A binder for this site on an HK97 gp10 family phage protein from Actinomycetes faced a mixed chemical problem. Positively charged side chains, aromatic rings and glycine-rich loops lay close together, and any polar group stripped of water would need a new partner. The structures and changes in binding described here were all computed, and none was measured.

Target sequence: MPTYETLPRFAADLDRLTLEQRRKFRQTVAAFVEDLRAGGRFRAGLRVKRVQRATGIYELTWSMGTGPAGRATWQYGPARRPDTPHVIWRRIGTHDILTGP

Starting antibody Fv: VH: QVQLVQSGAEVKKPGASVKVSCKASGYNIADYDMNWMRQAPGQGLEWMGWIDPQNDSITYADKFQGRVTFTLDTSISTAYMELSRLRSDDTAVYYCARPSNPGQPQLAYWGQGTLVTVSS VL: DVVMTQSPLSLPVTLGQPASISCRSSQSVLSDSGLSYLHWYLQKPGQSPQLLIYLASYRASGVPDRFSGSGSGTDFTLKISRVEAEDVGVYYCMQVLQLPFTFGQGTKLEIK

Predicted structure:
């Protein structure tokens, strides 16, 4: 089972989301964790991509249904359990988070 | 068990090209970036770049830009590094390596190395 | 490019004694997540490098606890509490925060 933690900025970002946006993110995280458990072969719908100018930082994108797409940035962190992925959640919001991912 | 097995030693003349293979077993090669390093005789290690299949992206260290090409053939679980316009100072042992985690080159798994000798 | 400077370059040690290797980066390798993107490798004679310490202070799987890493930002130390014969080889630090990733010049550890 993958482990995770969040940066303080992620918590602040999350507080600024609407309830609907938070719900959509929780659904997206379930899919992300499933694919991470299976070796990190992320399904195309998650649009997992490396942030070009930020070594080791990835983005994750999902549909909010209406309005701008949701985005989160994350990285792998030090393993908390042997041979188990550990995720550090960095930012969450829309496209605007990519100015400080 | 994760294993990376590289092709055998090569002797080349200046101006030629070399293509080193790195066959992976014990994991899906499409799940991790593959890093390439080299080590000149009696010298330290030098990072050449990586190929990241998760993002369809390749990064070459500037020093090698224009001379090196990384490719993957997932059907045979093999990564390739091709270096062109070889010079005598390209003589080195070339390594492939995979990280523990994608995208952060904490390189836990290394191939055995491939000696490429460039001499006239 | 970030220049990684190791000292000493040659380290003769009596078996069972402690050893300490310094690595200094020309620019900070501390990320905004609080992790220093600095790894340590050992290349034993005739072998490929093997990962010892990642992110400055975390031991890789299977690495004995006599190996420890410390430091942050620009100044890093690898310590071996009691050197054993199998620890002979060349130790490299590597930064992975800024492209291109760069290695230190290496520290050759020998039993005297």
């Amino acid at each position: 089972m993958p482990t995770y933690e969040t940066l303080p900025r992620f918590a602040a970002d999350l507080d600024r989301l609407t309830l609907e946006q938070r719900r959509k993110f929780r659904q997206t995280v379930a899919a992300f964790v499933e694919d991470l458990r299976a070796g990190g072969r992320f399904r195309a719908g998650l649009r997992v991509k490396r942030v070009q100018r930020a070594t080791g930082i990835y983005e994750l994108t999902w549909s909010m249904g209406t309005g701008p797409a949701g985005r989160a940035t994350w990285q792998y962190g030090p393993a908390r359990r042997p041979d188990t992925p550990h995720v550090i959640w960095r930012r969450i919001g829309t496209h605007d988070i990519l100015t400080g991912p | 068990q994760v294993q990376l097995v590289q092709s055998g030693a090569e002797v080349k003349k200046p101006g030629a090209s070399v293509k080193v293979s790195c066959k992976a077993s014990g994991y899906n090669i499409a799940d991790y970036d593959m890093n390439w390093m080299r080590q000149a005789p009696g010298q330290g290690l030098e990072w050449m770049g990586w190929i990241d299949p998760q993002n369809d992206s390749i990064t070459y260290a500037d020093k090698f830009q224009g001379r090196v090409t990384f490719t993957l053939d997932t059907s045979i679980s093999t990564a390739y590094m091709e270096l062109s316009r070889l010079r005598s100072d390209d003589t080195a042992v070339y390594y492939c390596a995979r990280p523990s985690n994608p995208g952060q080159p904490q390189l836990a798994y290394w191939g055995q190395g491939t000696l490429v000798t460039v001499s006239s | 490019d970030v220049v990684m400077t190791q000292s000493p370059l040659s380290l003769p040690v009596t078996l069972g004694q402690p050893a300490s290797i310094s690595c200094r980066s020309s620019q900070s390798v501390l990320s905004d997540s609080g992790l220093s993107y600095l790894h340590w490798y050992l290349q034993k004679p005739g072998q490929s490098p093997q990962l010892l310490i990642y992110l400055a202070s975390y031991r890789a799987s299977g690495v004995p606890d006599r190996f420890s890493g410390s430091g942050s930002g620009t100044d890093f130390t690898l310590k071996i509490s009691r050197v054993e014969a199998e620890d002979v080889g060349v130790y490299y630090c590597m930064q992975v925060l800024q492209l291109p990733f760069t290695f230190g010049q290496g520290t050759k550890l020998e039993i005297k």

Numbering runs sequentially along each chain. Antibody residues are marked heavy or light; all others belong to the target. Each candidate was built from the baseline, the best design so far, and compared with it.

## Candidate 1

With methionine in place of heavy Gln54 and phenylalanine in place of heavy Asn101, the model suggested higher affinity than before. In CDR-H2, the glutamine had hydrogen-bonded to the backbone of target Gly40, whereas methionine lay against Phe42, Val48 and Tyr58. In CDR-H3, phenylalanine kept the contact with Tyr76 and added Pro85. Burying more nonpolar surface probably helped, though neither substitution could be credited alone. Both entered the baseline.

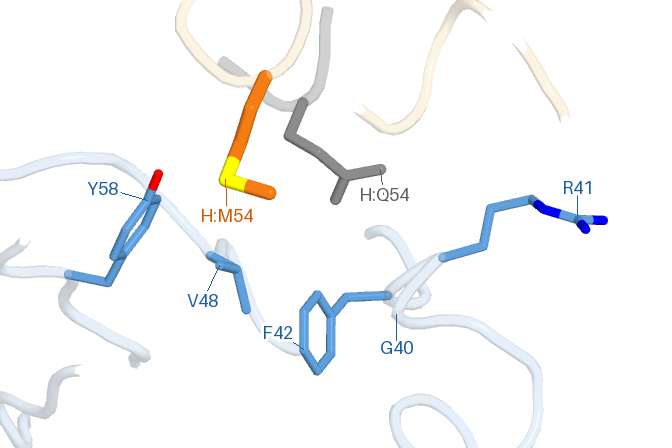
Methionine in place of heavy Gln54, with the old side chain gray, the new one orange, and target residues including Gly40, Phe42, Val48 and Tyr58 blue. Only one of the repeated predictions is pictured each time, with dashes for its possible hydrogen bonds; the description keeps to bonds found in a majority of the models.

## Candidate 2

The variant with isoleucine in place of heavy Asp31 and lysine in place of light Tyr54 was expected to bind far less tightly than the baseline. The CDR-H1 aspartate had formed a salt bridge with Arg41, while the framework tyrosine had covered Pro78 and hydrogen-bonded to the Ala79 backbone. No reliable pose emerged, so the loss of these interactions was only a likely explanation.

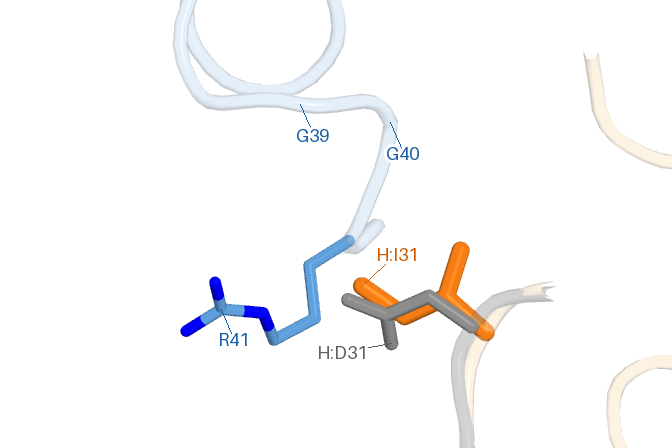
Isoleucine in place of heavy Asp31, overlaid on the earlier pose near target Gly39, Gly40 and Arg41.

## Candidate 3

With lysine in place of light Ser33 and leucine in place of light Tyr54, the modelled interface was plausibly far less stable. The CDR-L1 serine had only grazed Leu7, Gln75 and Arg90. Lysine might have been repelled by Arg90, and leucine lacked the tyrosine's hydroxyl, but the predicted complex was too uncertain to check either idea.

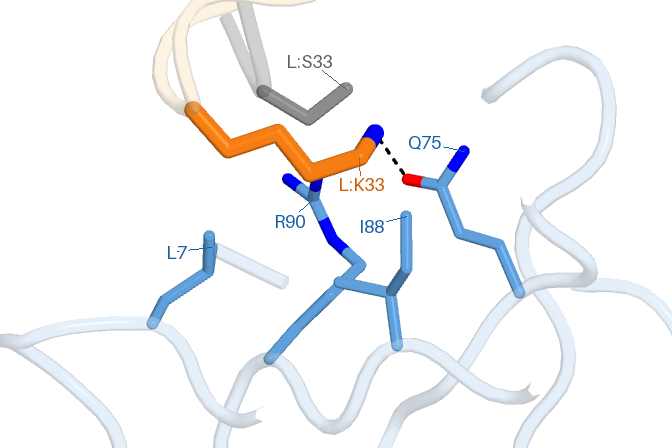
Lysine in place of light Ser33, near target Leu7, Gln75, Ile88 and Arg90.

## Candidate 4

The model suggested that tryptophan in place of heavy Phe101 left affinity about where it was. Tryptophan still rested on Tyr76 but no longer on Pro85. The larger ring apparently offered no net advantage, and phenylalanine stayed.

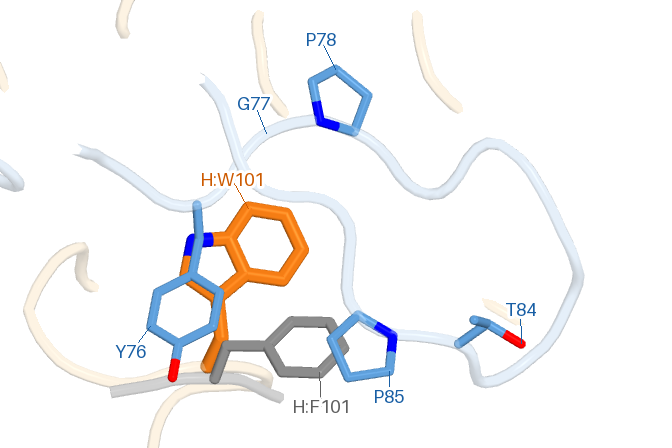
Tryptophan in place of heavy Phe101, near target Tyr76, Pro78 and Pro85.

## Candidate 5

The variant with glutamine in place of heavy Asn55 and leucine in place of heavy Pro105 was predicted to bind far more tightly. Glutamine preserved the packing against Lys49 and Arg50 and the hydrogen bond to the Arg50 backbone, and its longer side chain also bonded to the Val48 backbone. In CDR-H3, leucine met Thr55, where proline had made no consistent contact.

Nearby, heavy Phe101 gained Leu36 and Gly39, heavy Met54 exchanged Tyr58 for Arg41, and heavy Pro102 and Gln104 each lost an interaction with Tyr76. The gain could have come from either substitution or both, and both were carried forward.

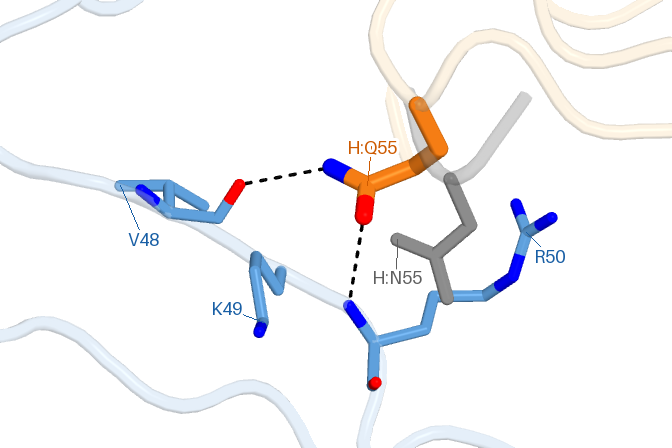
Glutamine in place of heavy Asn55, beside target Val48, Lys49 and Arg50.

## Candidate 6

With asparagine in place of light Tyr37 and isoleucine in place of light Val96, the computed interface was plausibly less stable. The tyrosine's hydrogen bond to Gln75 disappeared, probably because asparagine was too short, while isoleucine brushed Thr55 as valine had. Heavy Asp31 and Phe101 also lost some packing.

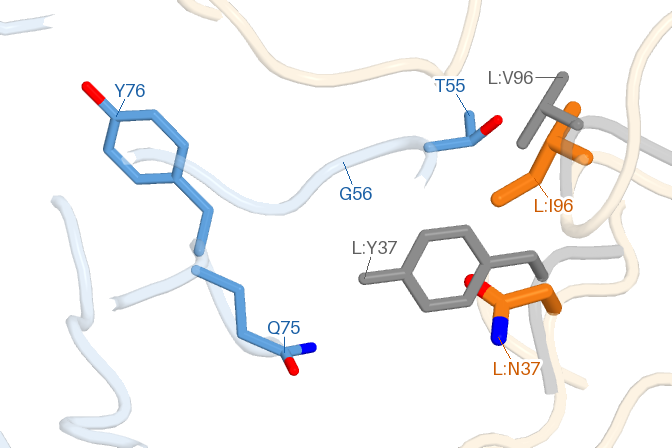
Asparagine in place of light Tyr37 and isoleucine in place of light Val96, near target Thr55, Gly56 and Gln75.

## Candidate 7

The model suggested that serine in place of heavy Pro102 and asparagine in place of light Ser61 left affinity much lower. Proline had nestled against Gly40 and bonded through its backbone to Tyr76; its replacement hardly reached the target. The asparagine gained a hydrogen bond to Asp83, but heavy Met54 and Phe101 lost packing. Proline's rigidity may have been holding CDR-H3 in shape.

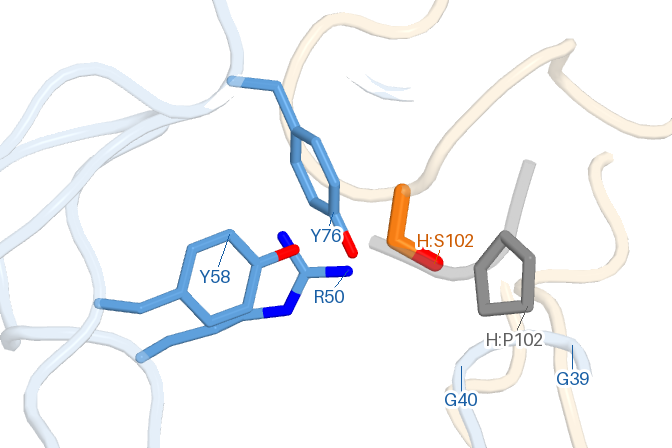
Serine in place of heavy Pro102, near target Gly40, Tyr58 and Tyr76.

## Candidate 8

The variant with aspartate in place of heavy Ala30 and leucine in place of light Tyr37 was expected to bind far less tightly. Aspartate, like alanine, scarcely met Arg41, and leucine could not hydrogen-bond to Gln75. This again suggested that the tyrosine mattered, although it had not been changed alone.

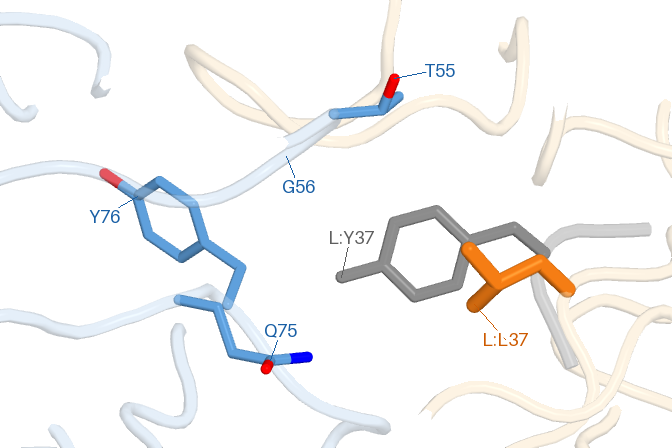
Leucine in place of light Tyr37, near target Gly56, Gln75 and Tyr76.

## Candidate 9

With asparagine in place of heavy Asp52 and tyrosine in place of light Ser33, the predicted interface was much less stable. The neutral amide gave up the aspartate's salt bridge to Arg50. Tyrosine kept Leu7, added Ile88 and traded a hydrogen bond with Gln75 for one with Glu5. These additions may have been too little to offset the lost charge pair.

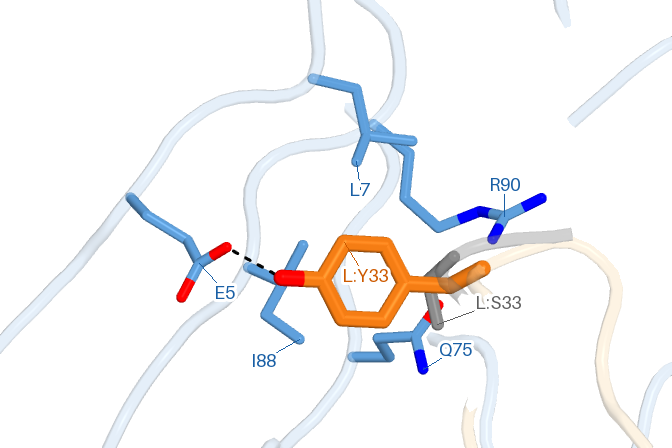
Tyrosine in place of light Ser33, near target Glu5, Leu7, Gln75 and Ile88.

## Candidate 10

For leucine in place of light Val96 and glutamine in place of light Leu97, the model suggested lower affinity. The first CDR-L3 position remained at the fringe of Thr55, while the second lost its backbone hydrogen bond to that residue. Since glutamine has the same backbone atoms, a shift in the loop seemed likely.

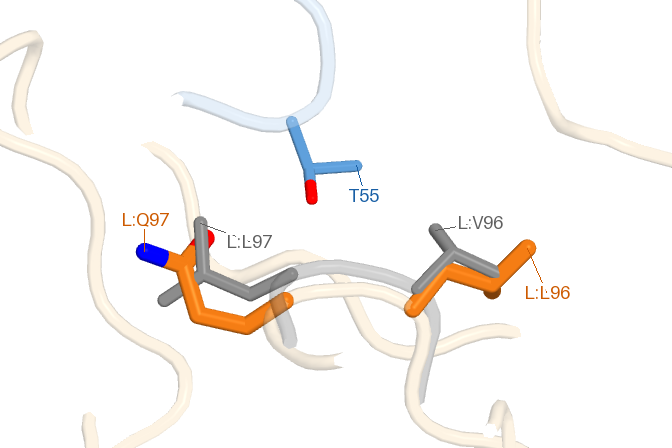
Glutamine in place of light Leu97 and leucine in place of light Val96, beside target Thr55.

## Candidate 11

The variant with tyrosine in place of heavy Trp50 and tryptophan in place of light Tyr58 was predicted to bind far more weakly. The local contacts did not explain this: tyrosine stayed against Arg50 and added a hydrogen bond, while tryptophan kept Pro78 and added Arg80. Packing lost elsewhere, by heavy Met54 and Phe101, may have contributed.

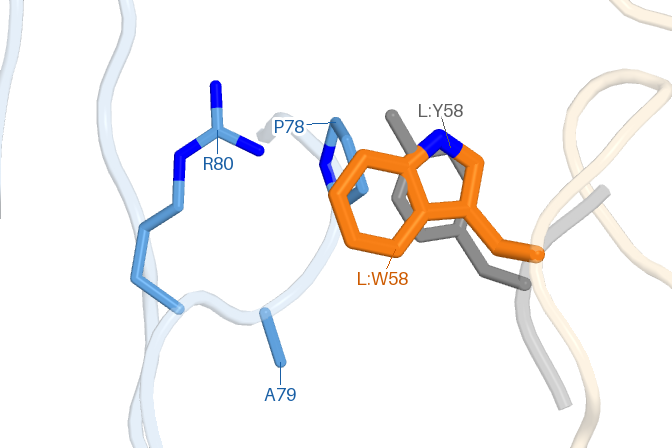
Tryptophan in place of light Tyr58, beside target Pro78, Ala79 and Arg80.

## Candidate 12

With serine in place of heavy Phe101, the modelled interface was plausibly far less stable. The ring had lain among Leu36, Gly39, Gly40, Tyr76 and Pro85, whereas serine held no lasting contact, and heavy Pro102 lost its bond to Tyr76. Together with the tolerance for tryptophan, this single substitution implied a need for a large hydrophobic side chain.

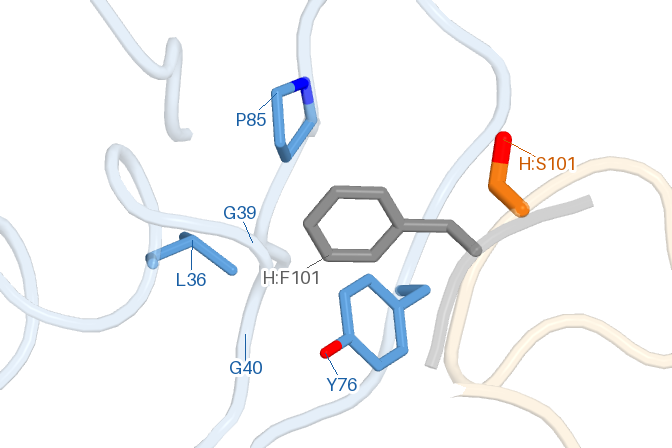
Serine in place of heavy Phe101, near target Leu36, Gly39, Gly40, Tyr76 and Pro85.

## Candidate 13

The model suggested that serine in place of heavy Phe101, now with valine in place of light Leu97, left affinity far below the baseline. The ring's contacts vanished again, and valine lost the backbone hydrogen bond to Thr55. Serine alone had been so costly that valine's share was unclear.

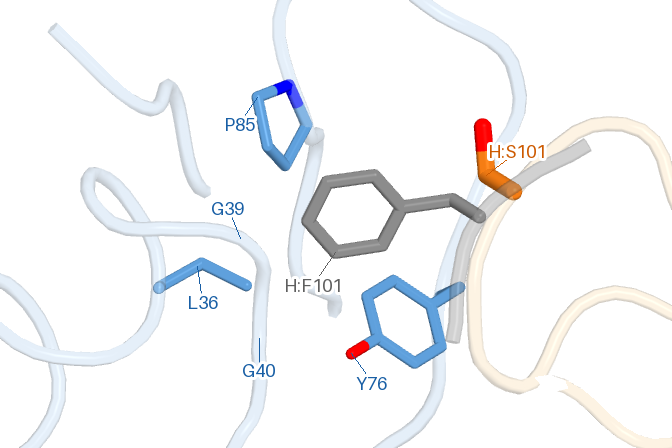
Serine in place of heavy Phe101, with target residues including Leu36, Tyr76 and Pro85.

## Candidate 14

The variant with leucine in place of heavy Gly103 was expected to bind more tightly. Glycine had offered only a backbone hydrogen bond to Tyr58. Leucine kept it and settled against Phe42, Tyr58 and Trp74, while heavy Met54 moved from Arg41 to Phe42. The added side chain probably filled unused space beside these aromatic rings, and it joined the baseline.

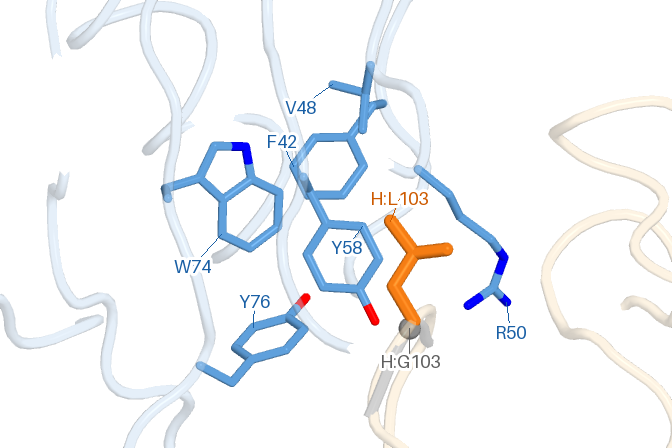
Leucine in place of heavy Gly103, near target Phe42, Tyr58 and Trp74.

## Candidate 15

With phenylalanine in place of heavy Asp52, the computed interface was plausibly less stable. The ring leaned on Arg50 but could not replace the salt bridge. Heavy Ser57 gained a hydrogen bond to that arginine, while heavy Gln55 lost its hold on it. Arg50 apparently preferred an opposite charge here.

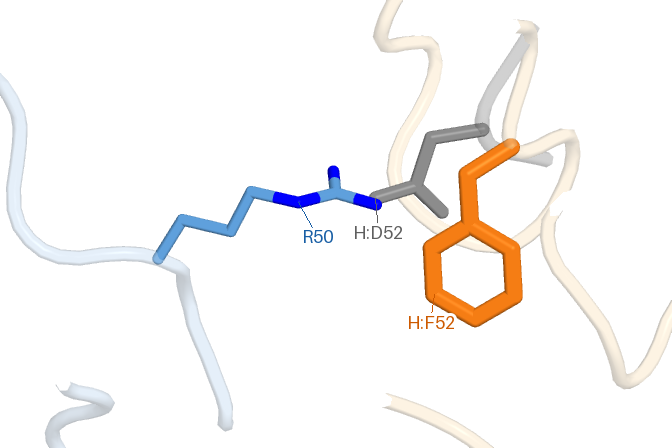
Phenylalanine in place of heavy Asp52, beside target Arg50.

## Candidate 16

For lysine in place of heavy Asp52 and valine in place of heavy Pro102, the model suggested much lower affinity. No trustworthy pose was available to explain it. Lysine might have repelled Arg50, and valine might have disturbed the fit that proline had made against Gly39 and Gly40.

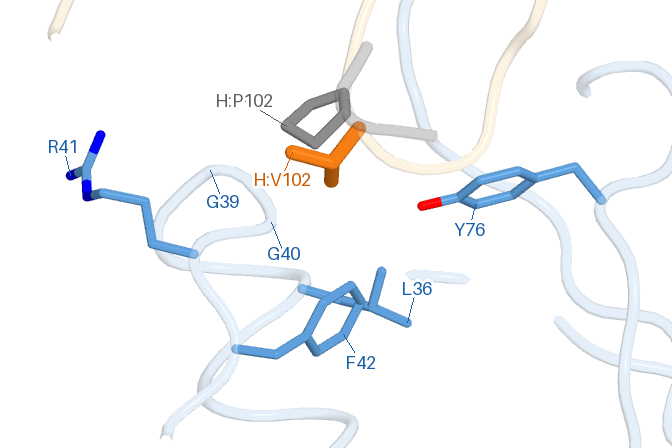
Valine in place of heavy Pro102, overlaid on the earlier pose near target Gly39, Gly40 and Tyr76.

## The design and its target

Candidate 14 was the best overall and was predicted to bind far more tightly than the start. It carried the heavy-chain replacements Met54, Gln55, Phe101, Leu103 and Leu105, with the light chain unchanged.

Final sequence: VH: QVQLVQSGAEVKKPGASVKVSCKASGYNIADYDMNWMRQAPGQGLEWMGWIDPMQDSITYADKFQGRVTFTLDTSISTAYMELSRLRSDDTAVYYCARPSFPLQLQLAYWGQGTLVTVSS VL: DVVMTQSPLSLPVTLGQPASISCRSSQSVLSDSGLSYLHWYLQKPGQSPQLLIYLASYRASGVPDRFSGSGSGTDFTLKISRVEAEDVGVYYCMQVLQLPFTFGQGTKLEIK

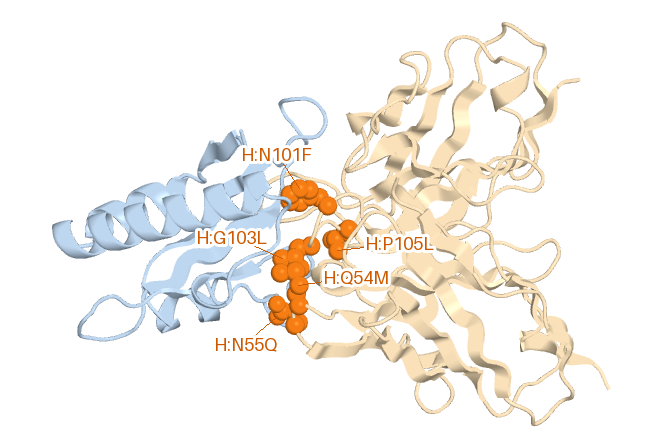
The whole final complex, with the target pale blue, the binder pale orange and side chains that differ from the start as orange spheres.

The predictions favored hydrophobic bulk in CDR-H3: an aromatic ring at heavy 101 against Tyr76, leucine at heavy 103 against Phe42, Tyr58 and Trp74, and probably proline between them. They also favored aspartate at heavy 52 facing Arg50, which heavy Asp33 and Trp50 helped to surround. Heavy Met54, Gln55 and Leu105 were supported only in combinations, as was the acid at heavy 31 opposite Arg41.

On the light chain, the favored design paired light Asp32 with Arg90, light Tyr37 with Gln75, light Tyr54 with Pro78 and Ala79, and the backbone of light Leu97 with Thr55. The predictions argued against a small polar residue at heavy 101, against removing the acid at heavy 52 and, less directly, against replacing those tyrosines. New contacts at the edge did not rescue candidates that gave up established ones.